Mutating a nanobody against a ketosteroid isomerase-like enzyme

The target is a ketosteroid isomerase-like enzyme from Actinomycetota: MSDTALATEAAVHHAHEAYLDAINSNDVARFLATVTDDIVFLPPNSEPITGKGAVGPWVAAYFEAVQTVWSKTTVELVVADGLAYEWYRYQVVDSPRDGGEPTTDKGNGVNIYRPDADGAWSVWRDIWSAAS

The starting nanobody, numbered sequentially along its chain: QVQLVESGGGLVQAGGSLRLSCAASGRTLSIQAMGWFRQAPGKEREFVAAIMWVFRIPYYADSVKGRFTISRDNAKNTVYLQMNSLKPEDTAVYYCAAILGIESLKEEEYYDYWGQGTQVTVSS

In silico complex, binder last:
Amino acid sequence: MSDTALATEAAVHHAHEAYLDAINSNDVARFLATVTDDIVFLPPNSEPITGKGAVGPWVAAYFEAVQTVWSKTTVELVVADGLAYEWYRYQVVDSPRDGGEPTTDKGNGVNIYRPDADGAWSVWRDIWSAAS
Amino acid sequence: QVQLVESGGGLVQAGGSLRLSCAASGRTLSIQAMGWFRQAPGKEREFVAAIMWVFRIPYYADSVKGRFTISRDNAKNTVYLQMNSLKPEDTAVYYCAAILGIESLKEEEYYDYWGQGTQVTVSS
Repeated sequence: MSDTALATEAAVHHAHEAYLDAINSNDVARFLATVTDDIVFLPPNSEPITGKGAVGPWVAAYFEAVQTVWSKTTVELVVADGLAYEWYRYQVVDSPRDGGEPTTDKGNGVNIYRPDADGAWSVWRDIWSAAS
Repeated sequence: QVQLVESGGGLVQAGGSLRLSCAASGRTLSIQAMGWFRQAPGKEREFVAAIMWVFRIPYYADSVKGRFTISRDNAKNTVYLQMNSLKPEDTAVYYCAAILGIESLKEEEYYDYWGQGTQVTVSS
């Protein structure tokens, strides 16, 4: 693998970590900084949620209701032609901010990343399904 | 478009329980959250509870925390409100409502579709 290919994979792993850290900060502005302007969420049993204008308030409602903690394990990562594909497994613990019992969930997802003009990679698509 | 039908209201003694149901039909994949509001005689309609569709994350008004539980059944496109330890102050018409694009879960002006309402009466 060339030095450029190794550097590109490292940049995508950095984007994965930045995205996960932003989610776990429960901070909407940090979260939105890790996705592209034309982000699309493809959640289970839902129509797509398209663009930062829709994704932001949707995520803000989520962070308002719970303190969420996600763990993700990369199962597969492939970088080609200005895109990166990542299959991940996740586990999430959601702790209601009103003091209710925490809940857990787990599943699989796919992130697609794209580079911006400055060479930083951001999440372009996030697609997931619950295992339970 | 989305249609919402509430059921399960009625008369109950203080300390008792009721379970409200709200069945959604139509373009239900467009729903991002569903909630319950209530209106007592002579009062403004107020937020009770909501649940985010994808994450099934509940959200409650302070006055009902610990007594009411909102939940959903994916197979039936139905949201439930389990109301325990009912008080006379809970007497109201209860309305089911749905949001297609979340801006706020607590504010009724952001809810796009509404049911007809179901009466809950709690006697002393």

Every structure and outcome here is computed; none is measured.

Q: In the binder, Leu29 touches target Asn45 and shares a backbone hydrogen bond with Glu47. Phe55 meets target Trp58, Tyr62, Trp70 and Trp128, and Ile102 meets target Trp58 and Ala61. Is the predicted effect of L29Y, F55Y and I102K on affinity enhancing, neutral or detrimental?

A: Strongly detrimental, and the starting design remains the incumbent. The variant has no reliable pose. Adding a hydroxyl and a charge to nonpolar contacts may be costly, but no single mutation can be blamed.

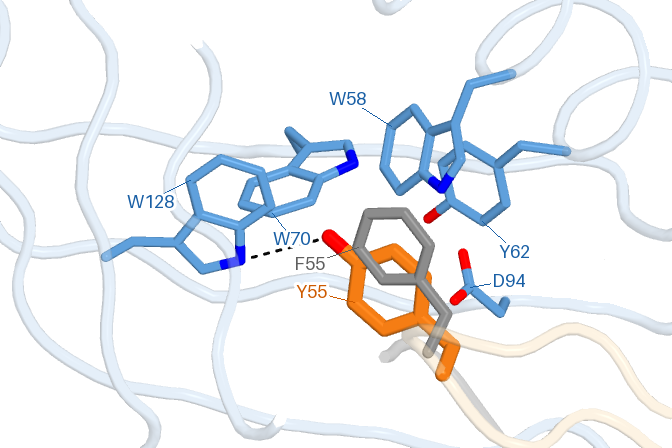
F55Y beside target Trp58, Tyr62, Trp70, Asp94 and Trp128, with the old side chain gray, the new one orange and target residues blue. Dashes in these pictures mark polar contacts in a single prediction; some don't hold up in repeat predictions, and the text doesn't count them.

Q: Binder Leu29 lies against target Asn45, and binder Met52 against target Trp58, Ala61 and Tyr62. Would L29H with M52Y make the binder better?

A: Probably not; it looks far worse and cannot be placed with confidence. A rigid ring may not fit where flexible methionine does, though His29 could also be responsible.

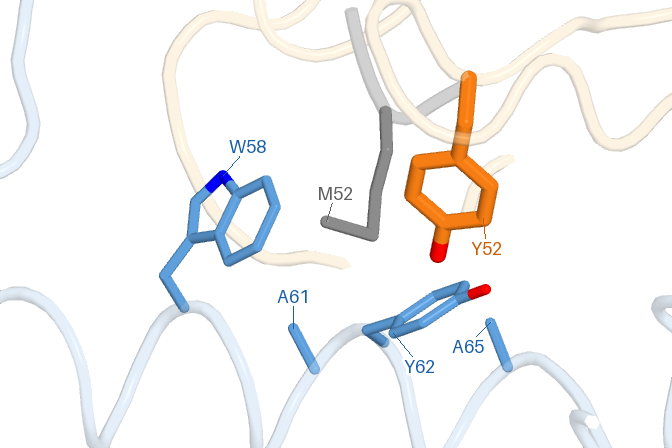
M52Y with target Trp58, Ala61, Tyr62 and Ala65.

Q: Val54, in the binder's CDR2 loop, nestles against target Pro43, Pro44 and Trp58. Does V54M hurt binding?

A: Yes, predicted binding suffers badly, and no dependable pose emerges. As the only mutation, it suggests that this spot has little room for a longer side chain.

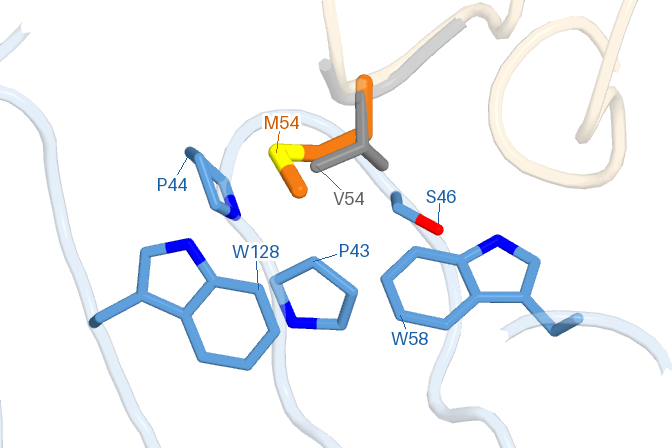
V54M among target Pro43, Pro44, Ser46, Trp58 and Trp128.

Q: Binder Leu29 contacts target Asn45, while binder Tyr59 rests on the target helix at Glu64 and Ala65. With L29M and Y59D, does the binder become less sticky?

A: Yes, it is predicted to be much less sticky. Met29 keeps leucine's contacts and adds target Ser46. Asp59 loses the helix packing and sits near target Asp98, so repulsion between negative charges is a plausible contributor.

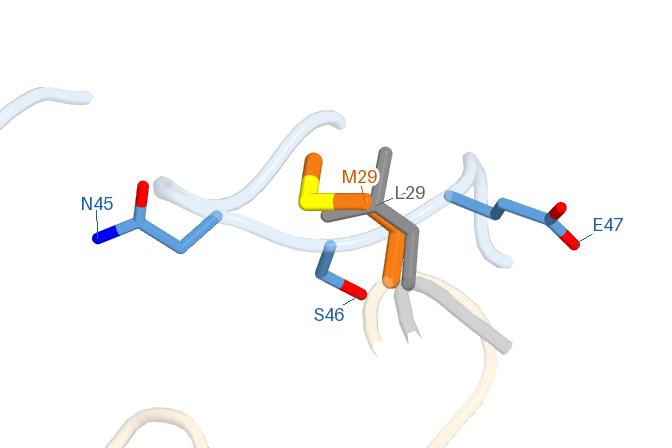
L29M beside target Asn45, Ser46 and Glu47.

Q: L29Y replaces the CDR1 leucine beside target Asn45, and I102V shortens the CDR3 isoleucine on target Trp58 and Ala61. Is the pair enhancing, neutral or detrimental?

A: Severely detrimental in the prediction, with no trustworthy pose to explain why. Both variants containing Tyr29 have fared poorly, which casts suspicion on it without isolating it.

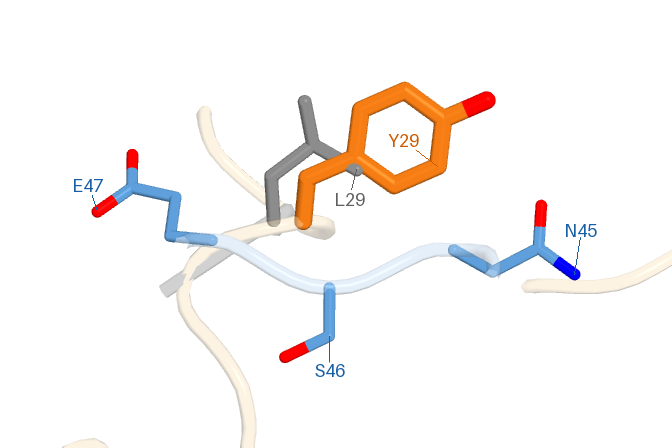
L29Y beside target Asn45, Ser46 and Glu47.

Q: Binder Phe55 sits among target Trp58, Tyr62, Trp70 and Trp128, whereas binder Leu100 has no lasting target contact. Would F55L with L100V make the binder better?

A: Probably, yes; predicted binding improves, and this variant becomes the incumbent. Leu55 keeps only target Trp58 and Tyr62, and Val100 still makes no steady contact. Binder Ser30 loses its hydrogen bond to target Glu47, and binder Val54 and Ile57 part from target Trp58 and Ala65, respectively. These contacts do not explain the gain.

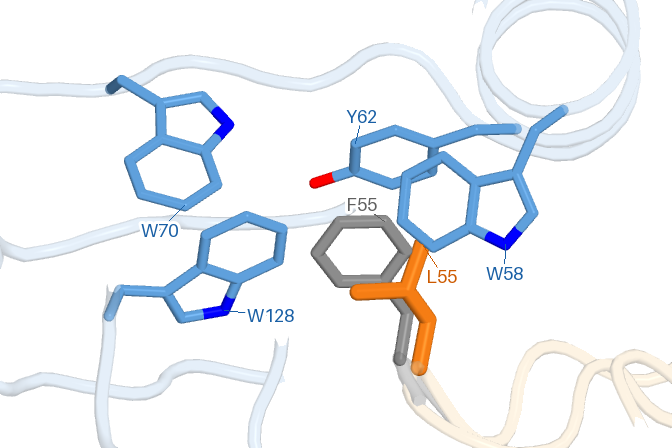
F55L among target Trp58, Tyr62, Trp70 and Trp128.

Q: Ile57, in the binder's CDR2, now leans on target Tyr62 and Val66. Before I order I57P, tell me: does it hurt binding?

A: Yes, binding is expected to suffer greatly, and the variant's placement is uncertain. Proline restricts the backbone and removes its amide hydrogen, which may distort the loop.

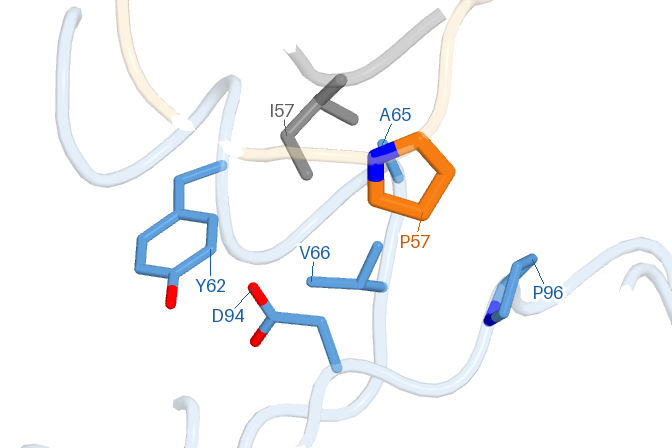
I57P laid onto the earlier design's pose, with target Tyr62, Ala65, Val66, Asp94 and Pro96.

Q: Next along CDR2, Pro58 makes no steady contact with the target. With P58K, does the binder become less sticky?

A: No, it is predicted to be about equally sticky, and the incumbent stays. Lysine finds no lasting partner either, which probably explains the indifference.

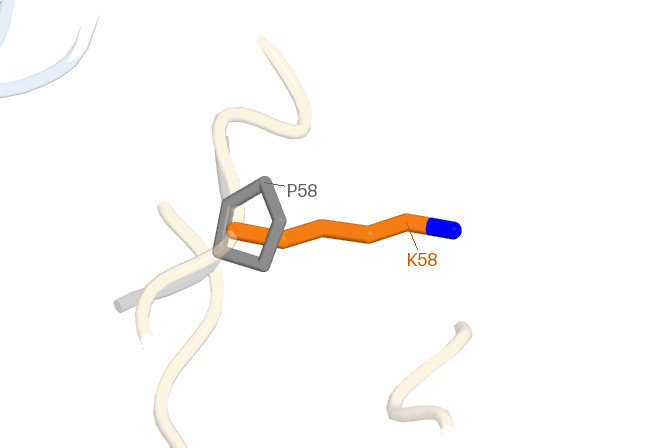
P58K, with no target residue near enough to be drawn.

Q: I57A trims the binder side chain that touches target Tyr62 and Val66 down to a methyl group. Is its effect on affinity enhancing, neutral or detrimental?

A: Enhancing, by prediction, and the mutation joins the incumbent. Ala57 keeps target Tyr62 and gives up Val66, while binder Arg56, Pro58 and Tyr59 gain contacts with target Thr103, Pro96 and Glu64, respectively. A small residue without proline's constraints may let the surrounding loop settle closer.

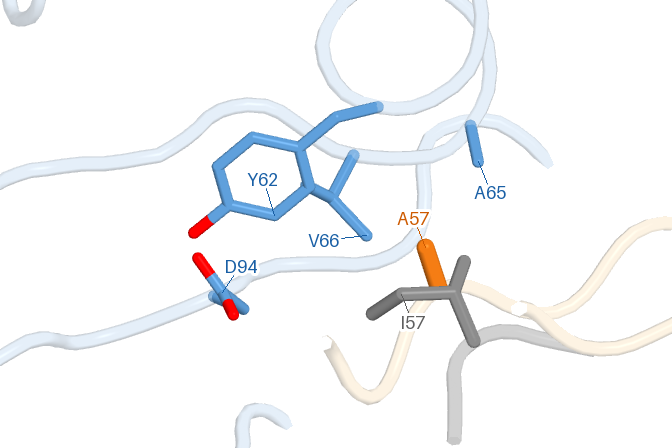
I57A with target Tyr62, Ala65, Val66 and Asp94.

Q: Binder Pro58 now meets target Pro96, and binder Ile102 still touches target Trp58 and Ala61. Would P58T with I102F make the binder better?

A: Probably not; it looks much worse. Phe102 adds target Pro57, but Thr58 leaves target Pro96 and only grazes Ala65. Binder Gln32, Arg56 and Tyr59 lose their packing with target Trp58, Thr103 and Glu64, respectively. Either the bulky ring or the loss of proline may shift the fit.

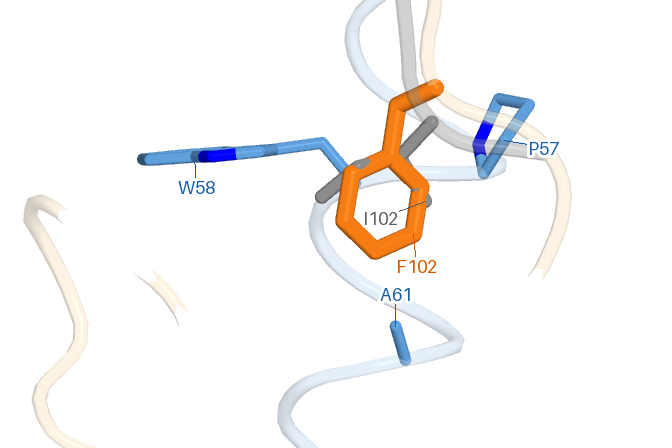
I102F against target Pro57, Trp58 and Ala61.

Q: In the incumbent, Val54 touches target Pro43 and Pro44, and Ile102 touches target Trp58 and Ala61. Its Tyr59 covers target Ala61, Glu64 and Ala65 and hydrogen-bonds to the Ala61 backbone. Do V54L, Y59N and I102L together hurt binding?

A: Yes, computed binding suffers heavily. Leu54 trades target Pro44 for Ser46, Asn59 merely brushes the target, and Leu102 keeps isoleucine's partners. Binder Leu29 also loses a contact with target Ser46. Crowding at binder position 54 and lost packing at 59 would both fit earlier results.

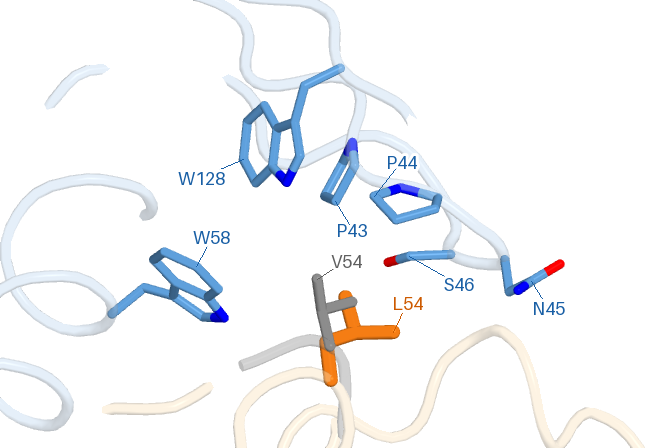
V54L among target Pro43, Pro44, Asn45, Ser46, Trp58 and Trp128.

Q: Binder Arg27 forms a salt bridge with target Glu47, binder Leu29 touches target Asn45 and Ser46, and binder Tyr59 covers and hydrogen-bonds to the target helix. With R27K, L29F and Y59L, does the binder become less sticky?

A: No, it is modelled as about equally sticky, so the incumbent is kept. Lys27 loses the salt bridge, while Phe29 loses target Ser46 but retains Asn45 and the backbone bond to Glu47. Leu59 holds target Glu64 and Ala65 without a hydrogen bond. The lost interactions seem dispensable, unless the mutations offset one another.

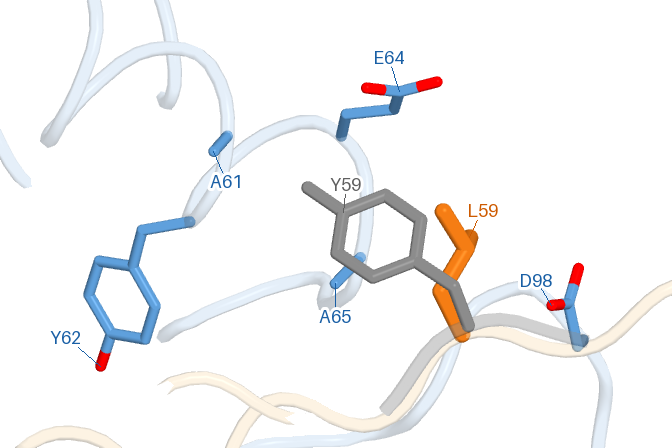
Y59L with target Ala61, Tyr62, Glu64, Ala65 and Asp98.

Q: Binder Leu55 touches target Trp58 and Tyr62, binder Tyr59 lies over target Ala61, Glu64 and Ala65, and binder Gly101 has no steady partner. Are L55F, Y59F and G101E together enhancing, neutral or detrimental?

A: They are predicted to be enhancing, and all three enter the incumbent. The restored Phe55 adds target Trp128, Phe59 keeps the helix packing without the hydrogen bond, and Glu101 skims target Ala54. Binder Val54 loses target Pro44. Aromatic packing may account for the gain, but the individual effects are unknown.

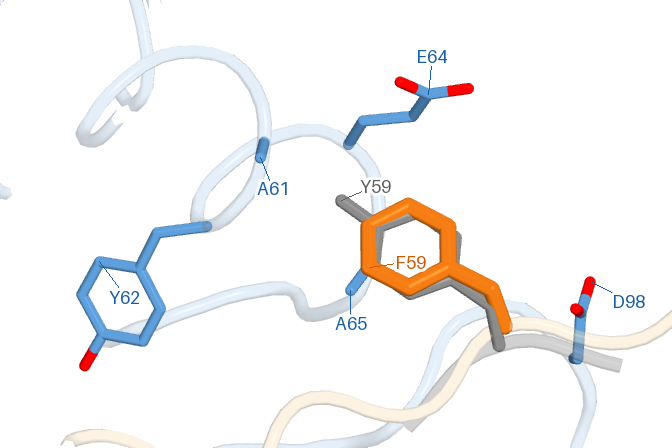
Y59F with target Ala61, Tyr62, Glu64, Ala65 and Asp98.

Q: Binder Phe55 contacts target Trp58, Tyr62 and Trp128, while binder Ala57 now only grazes target Tyr62, Ala65 and Val66. Would F55P with A57F make the binder better?

A: Probably not; it looks far worse. Phe57 presses against target Tyr62, Ala65, Val66 and Asp94, but Pro55 loses target Trp128. Binder Val54 exchanges its packing on target Pro43 and Trp58 for a backbone hydrogen bond to Trp58, and binder Tyr60 stops packing against target Asp98. Bulk or backbone strain may displace the loop, outweighing the added contacts.

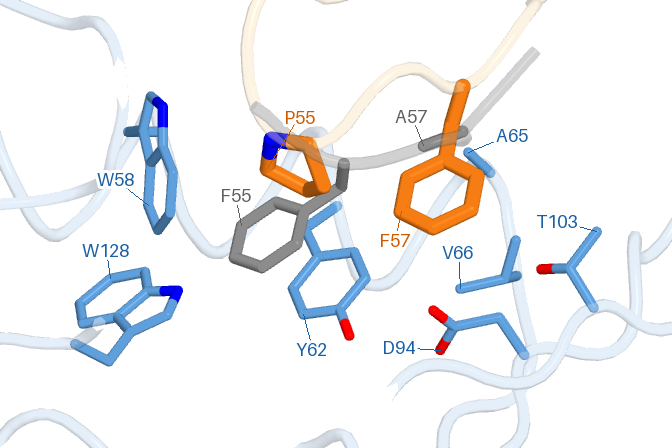
A57F and F55P with target Trp58, Tyr62, Ala65, Val66, Asp94, Thr103 and Trp128.

Q: Glu101, in the binder's CDR3, lies just within reach of target Ala54. Does reversing its charge with E101K hurt binding?

A: No, the predicted effect is essentially neutral, and the incumbent keeps glutamate. Lys101 rests against target Ala54, an uncharged partner, which may be why the sign of the charge matters little.

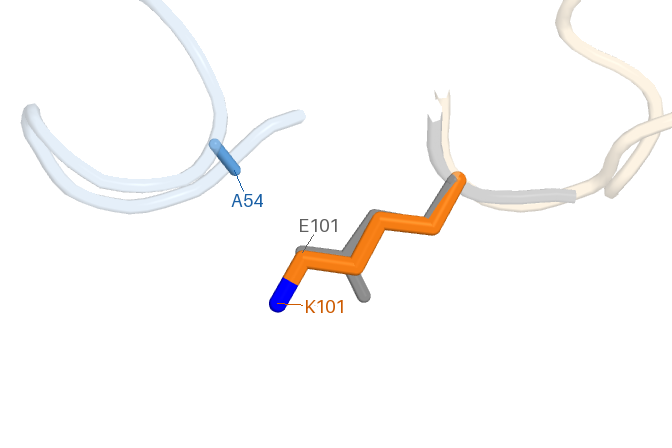
E101K beside target Ala54.

The best design carries I57A, Y59F, L100V and G101E, has a confidently modelled interface, and is predicted to bind far better than the start: QVQLVESGGGLVQAGGSLRLSCAASGRTLSIQAMGWFRQAPGKEREFVAAIMWVFRAPFYADSVKGRFTISRDNAKNTVYLQMNSLKPEDTAVYYCAAIVEIESLKEEEYYDYWGQGTQVTVSS

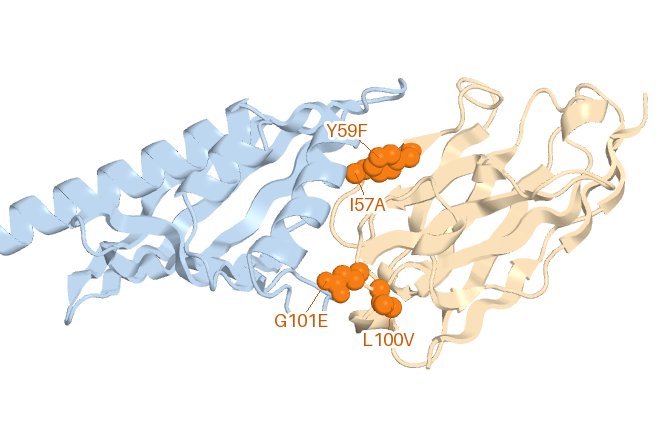
The final complex, with the target pale blue, the binder pale orange and side chains that differ from the start as orange spheres.

The predictions favor nonpolar packing along the target helix from Trp58 to Ala65, supplied largely by binder Met52, Val54, Phe55, Phe59 and Ile102. In the binder, they favor compact valine at 54, phenylalanine or leucine at 55, and a sizeable hydrophobic side chain at 59, where no hydroxyl seems necessary. Alanine at 57 is the one improvement shown in isolation.

Around this core, the backbone of binder residue 29 bonds to target Glu47, binder Arg56 and Pro58 meet target Thr103 and Pro96, and binder Tyr60 and Lys65 hold target Asp98. Binder position 101 accepts either charge.

The predictions argue most directly against methionine at binder position 54 and proline at 57. Less certainly, because other mutations came along, they disfavor tyrosine at 29, leucine at 54, a large ring at 57 or 102, proline at 55, and short polar residues at 59, especially an acid near target Asp98.